# A nanobody against a bacterial DUF6817 domain-containing protein

Target sequence: MEARPILSAASGPLTTLLHHLGAAGVTHSGRTLLEHLAGTAALLRQWGCSEHVAAAGMYHSIYGTNAFSFACQSPQLREEIVAAIGREAEHLVYLFAISHRPSAWLTAFHEGSVVSRLDGSRHPVTGEQLRELIAIECANLVEQGAVAGFVEALLKLPASHRQALISAEVHEGIIQLTEERTK

Starting nanobody, numbered sequentially along the chain: QVQLQESGGGLVQAGGSLRLSCAASERTSSILLMGWFRQGPGKEREFAAAITWSDGKTYYADSVKGRFTISRDNDKNTVYLQMNSLKPDDTAVYYCAALTLGRDEEYDDFYLRLYWGQGTQVTVSS

Predicted complex (target, then binder):
């Protein structure tokens, strides 16, 4: 899979600007935004996740992570992203953006809903969606080498507890990559 | 919280020129790209031009290529749009847009924000 699904057909102002940004490349501290996003999507595919999960990984930061940045969450903006990656993927991106990561998802396994960190609203979720969100966060962190927190804690869980949160393929993929980086 | 301030709009005869400016006030986020969109009477907002901040590459809609030139001053977080050979069809409200990147240290992630100016009217009379 190519490193450029974020460069799919432009459907509005944001996707138009992202298309041009991808053509130029962005450089900071030795890594670019597009390399990180493409790498996140690539890990999810390598770990056996479906295409809508990989697409959500590619777009996981599009809505931002604080209340002010959600000025870009107008219905028009969300439909622009839906047109680019489909509703199922966009819904994961939306849930990812509104969540206090990862605690909102761990709580949601018991409550059946994600509580938005932005306004307290409740959003129904399935266990499968929660595992998908956790996989996306793992790919985000692992791609950056940021494994000392949540990823490390996840790997230390007993297998029975860990299996509720991530698939065997995701677990194996994380182990392989973290071993390569510590060599 | 980026504020975008456009200036330079106005009334001009066909064949004339105008130069638009847009200054961004943000200090805590990195600008990735700035650009201009326009919205003519009864039309959807459409892309006109953009410039990437890191390497200065420029992009234009086909309808403005060869007539419009976008440029930047990184030190002032300002973008300029030189509009030459203006046509009545160029009449529109021109909106500055900025795409910025921030880092969320709490989540070991980053975020994108798209900011818009209030718009500046360009009217090209025949």
């Amino acid at each position: 899979m190519e490193a450029r699904p974020i460069l799919s057909a432009a459907s509005g102002p944001l996707t138009t600007l992202l298309h041009h940004l991808g053509a130029a490349g962005v450089t900071h501290s030795g890594r670019t935004l597009l390399e990180h996003l493409a790498g996140t999507a690539a890990l999810l595919r390598q770990w056996g996740c479906s295409e809508h999960v990989a697409a959500a990984g590619m777009y996981h930061s599009i809505y931002g992570t604080n209340a002010f940045s959600f000025a870009c969450q107008s219905p028009q903006l969300r439909e622009e992203i839906v047109a680019a990656i489909g509703r199922e993927a966009e819904h994961l991106v939306y849930l990812f953006a509104i969540s206090h990561r990862p605690s909102a998802w761990l709580t949601a396994f018991h409550e059946g809903s994600v509580v938005s960190r932005l306004d307290g609203s409740r959003h129904p979720v399935t266990g499968e969606q929660l595992r998908e969100l956790i996989a996306i966060e793992c790919a985000n962190l692992v791609e950056q080498g940021a494994v000392a927190g949540f990823v490390e804690a996840l790997l230390k869980l007993p297998a029975s507890h860990r299996q509720a949160l991530i698939s065997a393929e995701v677990h194996e993929g994380i182990i392989q990559l973290t071993e390569e980086r510590t060599k | 919280q980026v504020q975008l301030q456009e200036s330079g709009g106005g009334l001009v005869q066909a064949g004339g020129s105008l130069r638009l400016s847009c200054a961004a006030s943000e200090r805590t986020s990195s600008i990735l790209l700035m650009g201009w969109f326009r919205q003519g009477p009864g039309k959807e907002r459409e892309f006109a031009a953009a410039i990437t901040w890191s390497d200065g590459k420029t992009y234009y809609a086909d309808s403005v290529k060869g007539r419009f030139t976008i440029s930047r001053d990184n030190d002032k977080n300002t973008v300029y749009l030189q509009m030459n050979s203006l046509k009545p069809d160029d009449t529109a409200v021109y909106y500055c847009a900025a795409l910025t990147l921030g880092r969320d240290e709490e989540y070991d992630d980053f975020y994108l924000r798209l900011y818009w100016g209030q718009g500046t009217q360009v009217t090209v009379s025949s």

All structures and binding changes described here came from a computational model, and none was observed in an experiment.

## L32I, D104N and Y115W

With L32I, D104N and Y115W, predicted affinity decreased. In the parent, CDR1 Leu32 rested against target Leu21, CDR3 Asp104 hydrogen-bonded to target Thr65, and Tyr115 had no consistent partner. The variant could not be placed reliably, so its contacts could not explain the loss.

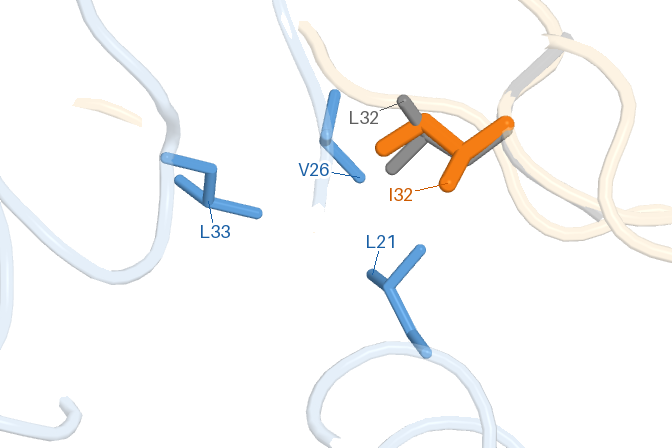
L32I laid onto the parent's pose near target Leu21, Val26 and Leu33, with the old side chain gray, the new one orange and target residues blue. These views use one predicted model apiece and draw its polar contacts as dashes; the text follows the consensus of the predictions, so the two can differ.

## L32I, K57R and L101A

The combination of L32I, K57R and L101A was inferior by the score. Lys57 in CDR2 had touched target Ala24, and Leu101 in CDR3 had covered target Leu33. Alanine may have left that greasy surface exposed, but the binding mode was uncertain, and L32I remained a suspect too.

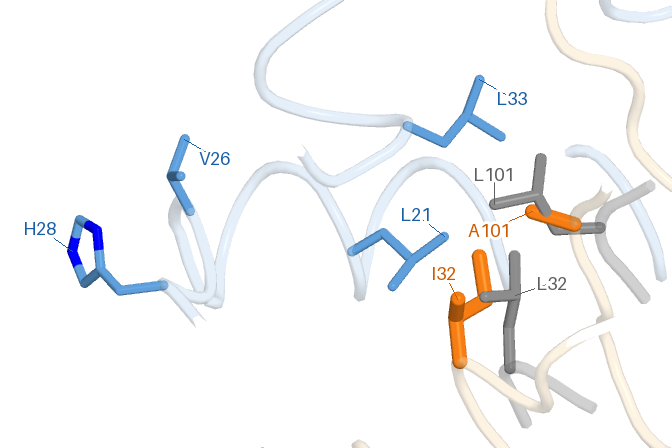
L32I and L101A near target Leu21, Val26, His28 and Leu33.

## Y59R and E105G

Y59R and E105G made the modelled interaction stronger, and this design became the parent. In CDR2, Tyr59 had lain against target His20 and Ala23, and arginine kept the His20 contact. CDR3 position 105 had no stable partner as either glutamate or glycine.

Nearby, binder Tyr107 gained a hydrogen bond to the backbone of target Arg101, while Arg103 and Asp108 lost theirs to target Gln144, and Asp109 its bond to target His60. This mixed exchange did not readily explain the gain.

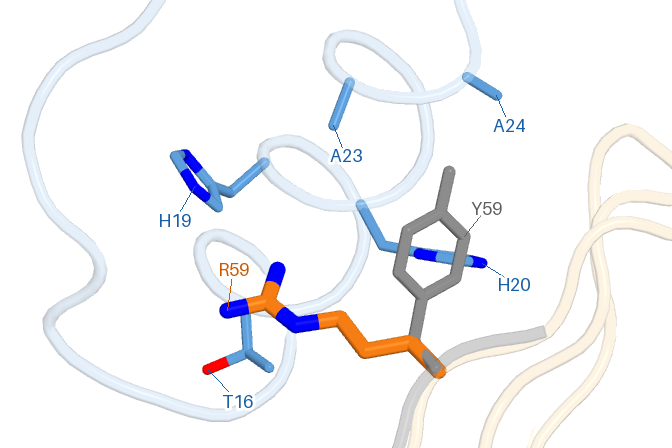
Y59R beside target His20, Ala23 and Ala24.

## L32V, L112R and L114T

After L32V, L112R and L114T, predicted affinity decreased sharply, and no dependable pose emerged. All the replaced leucines had met hydrophobic target residues: Leu32 met Leu21, CDR3 Leu112 met Leu18, Leu33 and Ile62, and CDR3 Leu114 met Leu14. Burying arginine's charge there was probably costly, and the shorter valine and threonine may have loosened the packing.

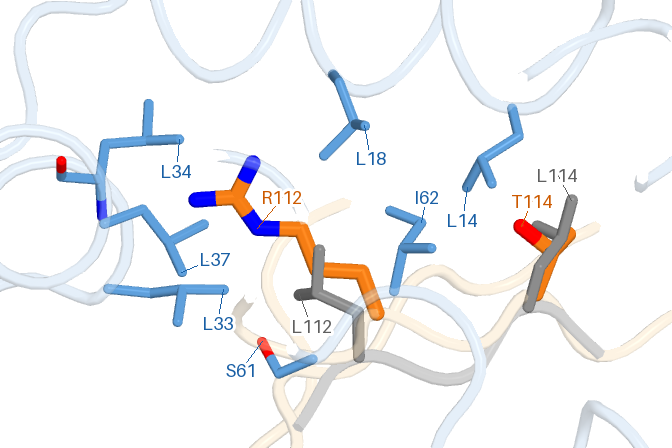
L112R and L114T laid onto the parent's pose near target Leu14, Leu18, Leu33 and Ile62.

## T58I and D109N

T58I with D109N weakened the modelled interaction. Thr58 in CDR2 had no regular contact, whereas Asp109 in CDR3 formed a salt bridge with target Arg101 and a hydrogen bond to target Asn140. Neutral asparagine cannot form a salt bridge, which made it the likelier cause, although the new pose was too uncertain to check.

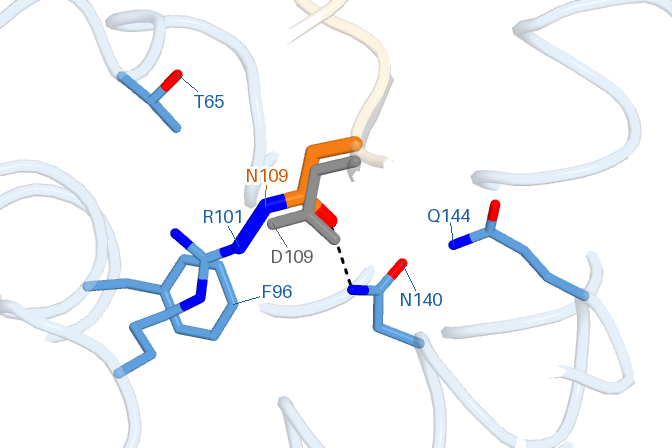
D109N near target Thr65, Arg101 and Asn140.

## S54H and Y111T

The design carrying S54H and Y111T was inferior by the score and had no convincing placement. CDR2 Ser54 had only grazed target Val26, while CDR3 Tyr111 lay over target Ser61 and Gly64. Glycine leaves the backbone open to a flat ring, and threonine probably could not cover the same area.

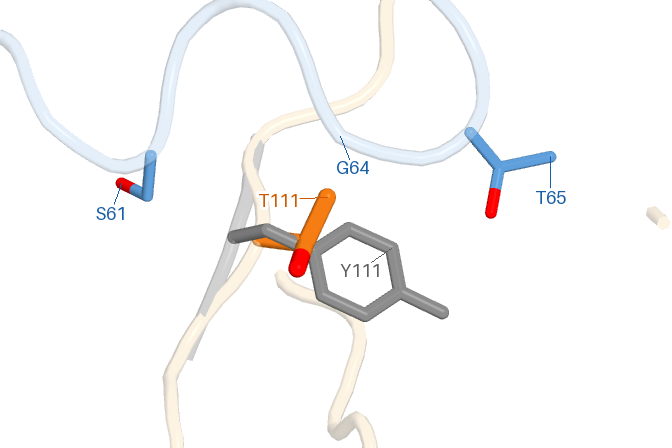
Y111T beside target Ser61, Gly64 and Thr65.

## L33Y, Y107W and R113L

L33Y, Y107W and R113L caused a large decrease in predicted affinity. CDR1 Leu33 had sat against target Leu17 and His20. In CDR3, Tyr107 had both packed against and hydrogen-bonded to target His100 and Arg101, and Arg113 had touched target Asn66. The larger aromatics may have crowded these sites, but there was no trustworthy pose to inspect.

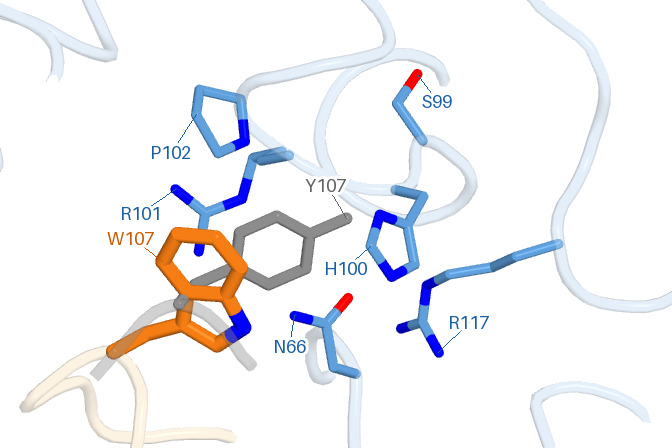
Y107W near target Ser99, His100, Arg101 and Arg117.

## L101P, Y111R and L114Y

With L101P, Y111R and L114Y in CDR3, the modelled interaction got much weaker and the pose became uncertain. The changes removed the leucines covering target Leu33 and Leu14, along with the ring over target Gly64. Proline could also have distorted the loop by restricting its backbone.

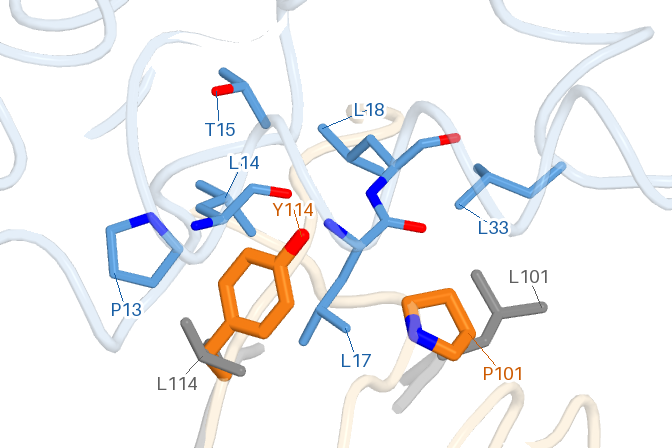
L114Y and L101P laid onto the parent's pose near target Pro13, Leu14 and Leu33.

## S54E, L112I and R113S

Predicted affinity increased with S54E, L112I and R113S, all of which were carried forward. Where serine had hardly reached the target, the longer Glu54 hydrogen-bonded to target Thr27 and the backbone of His28. Binder Ile112 gave up target Leu18, kept Leu33 and Ile62, and made a main-chain hydrogen bond with Ser61. Ser113 let go of target Asn66.

The bonds to target Gln144 and His60 returned, although binder Leu33 left target His20 and Tyr107 lost its bond to the target Arg101 backbone. Glu54's new anchorage was a plausible contributor, but it was not tested alone.

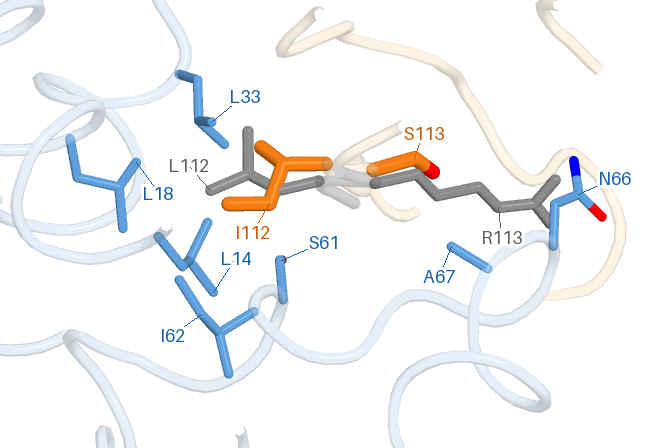
L112I and R113S near target Leu33, Ser61, Ile62 and Asn66.

## L33T and Y111L

L33T together with Y111L was far inferior by the score. Binder Leu33 had packed between target Leu17 and Leu21, and Tyr111 against target Gly64 and Asn66. Threonine is short and polar for a leucine surface, and leucine lacks tyrosine's flat face and hydroxyl. With no reliable pose, either explanation remained possible.

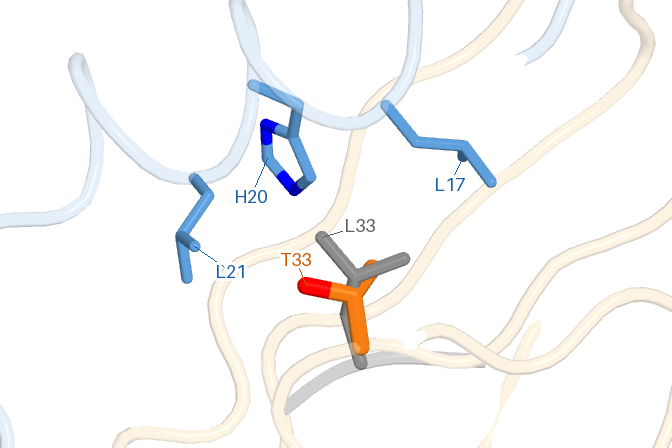
L33T laid onto the parent's pose beside target Leu17, His20 and Leu21.

## D109N, Y111F and L114S

D109N, Y111F and L114S greatly weakened the modelled interaction. Asn109 escaped a like-charge approach to target Glu137 and hydrogen-bonded to Asn140, but lost the Arg101 salt bridge and the His60 bond. Binder Phe111 kept target Gly64 but not Asn66, and Ser114 scarcely reached target Leu14.

Binder Leu33 also shifted from target Leu17 to His20. Modest gains around target His20 and Ala24 apparently could not repay the lost charge pairing and hydrophobic cover.

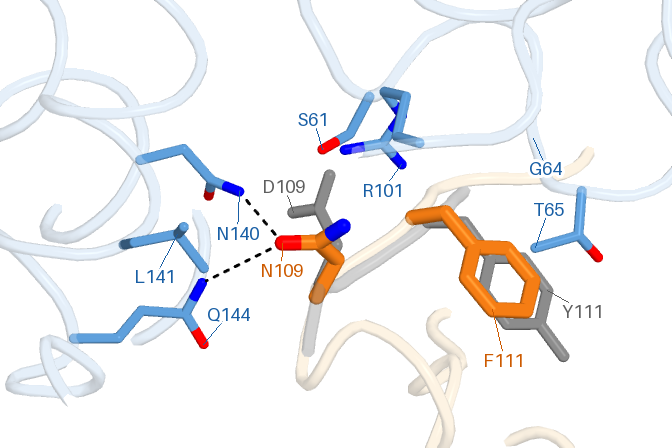
D109N and Y111F near target Gly64, Arg101 and Asn140.

## R59Q and F110S

Predicted affinity decreased with R59Q and F110S. Gln59 preserved arginine's packing and hydrogen bonding with target His20 and added a bond to its backbone. CDR3 Phe110 had packed against target Leu33 and His36 and hydrogen-bonded through its backbone to Ser61, whereas serine only brushed Leu33 and Ser61. The loop's bonds to target Gln144 and His60 disappeared too, suggesting that the missing ring was the main cost.

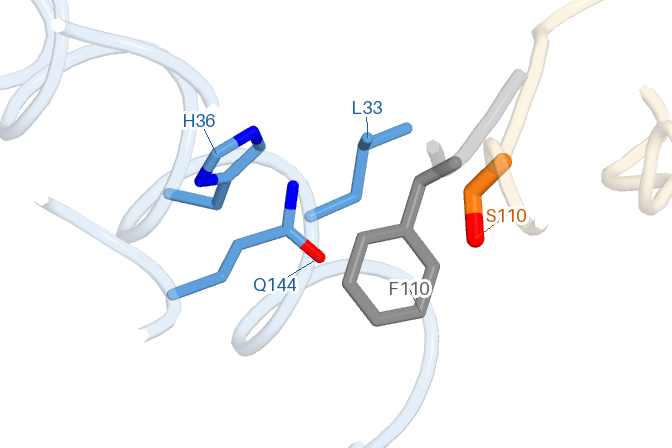
F110S near target Leu33, His36 and Gln144.

## D104E, S113E and L114R

The CDR3 changes D104E, S113E and L114R gave a design that was much inferior by the score, with no well-defined pose. Asp104 had hydrogen-bonded to target Thr65, and the longer glutamate may have overshot it. Ser113 had no steady partner to lose. Arginine at 114 replaced a leucine contact with a charged side chain, probably a poor match for target Leu14.

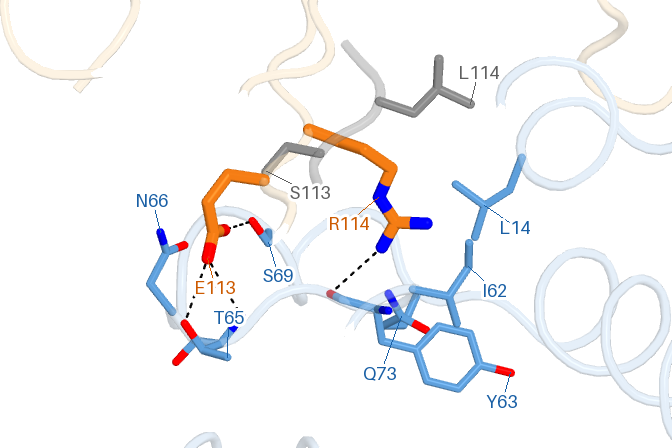
L114R and S113E near target Leu14, Ile62 and Asn66.

## T58S, F110Y and I112P

T58S, F110Y and I112P made the modelled interaction much stronger, and the design became the parent. Tyr110 kept target His36 and the backbone bond to Ser61, and traded Leu33 for Thr32 and Gln144, more polar neighbours that may suit a hydroxyl-bearing ring. Pro112, lacking an amide hydrogen, lost its main-chain bond with target Ser61 but still packed against Leu33 and Ile62. It may also have stiffened CDR3 in a useful shape.

Ser58 lost a marginal contact with target His20, and Lys57 left target Ala24. Meanwhile, binder Phe47, Leu99 and Leu101 gained target His20, Leu18 and Thr32, respectively. The credit could not be divided among the changes.

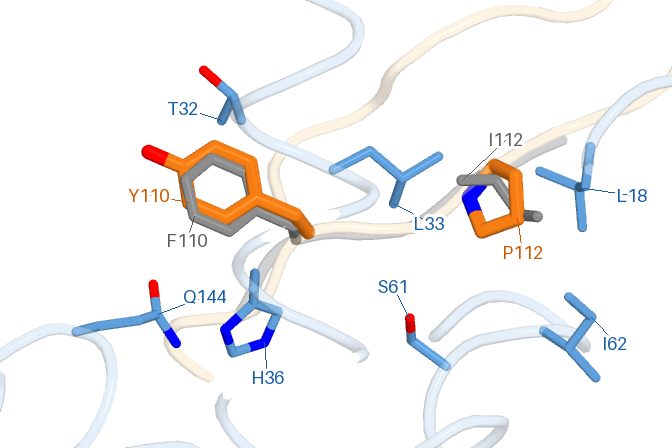
F110Y and I112P near target Thr32, Leu33, His36, Ile62 and Gln144.

## R59K and L99Y

R59K and L99Y brought a steep decrease in predicted affinity. Arg59 had packed against target His20 and hydrogen-bonded to the Ala23 backbone, which the shorter lysine might not reach. CDR3 Leu99 had nestled against target Leu17 and Leu18, where tyrosine may have been too bulky. The variant's placement was too doubtful to confirm either idea.

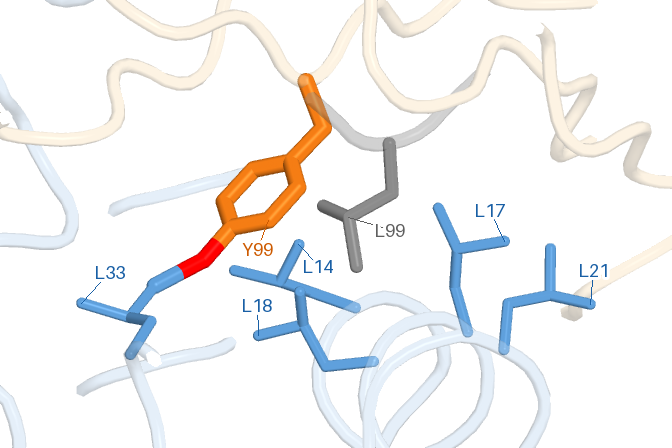
L99Y near target Leu17, Leu18 and Leu21.

## The resulting design and the target's preferences

The best design differed from the start by S54E, T58S, Y59R, E105G, F110Y, L112P and R113S. It was far superior by the score, with a confidently modelled interface.

Final sequence: QVQLQESGGGLVQAGGSLRLSCAASERTSSILLMGWFRQGPGKEREFAAAITWEDGKSRYADSVKGRFTISRDNDKNTVYLQMNSLKPDDTAVYYCAALTLGRDGEYDDYYPSLYWGQGTQVTVSS

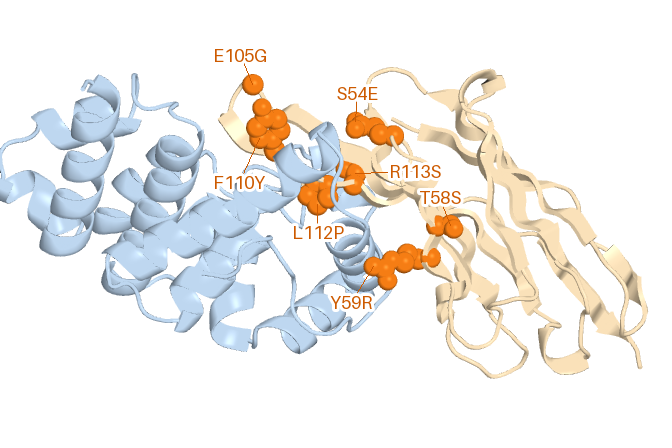
The whole final complex, with the target pale blue, the binder pale orange and side chains that differ from the start as orange spheres.

The predictions favored hydrophobic cover for target Pro13, Leu14, Leu17, Leu18, Leu21, Leu33 and Ile62. The binder supplied it through leucines at 32, 33, 99, 101 and 114, a compact nonpolar residue at 112, and framework Phe37 and Trp116, with Phe47 alongside on target Thr16 and His20.

On the more polar surfaces, they favored binder tyrosines: 107 against target His100 and Arg101, 110 against Thr32, His36 and Gln144, and 111 against Gly64 and Asn66. Binder Asp109 paired with target Arg101, Asp104 bonded to Thr65, and Arg103 and the Asp108 backbone held Gln144. In CDR2, Glu54 engaged target Thr27 through Ser29, and Arg59 engaged His20 and Ala23.

The predictions argued against charged, small polar or bulky aromatic replacements for the contact leucines, against removing the rings at 110 and 111, and against neutralizing Asp109. Because every design combined changes, these preferences remained inferences at each position.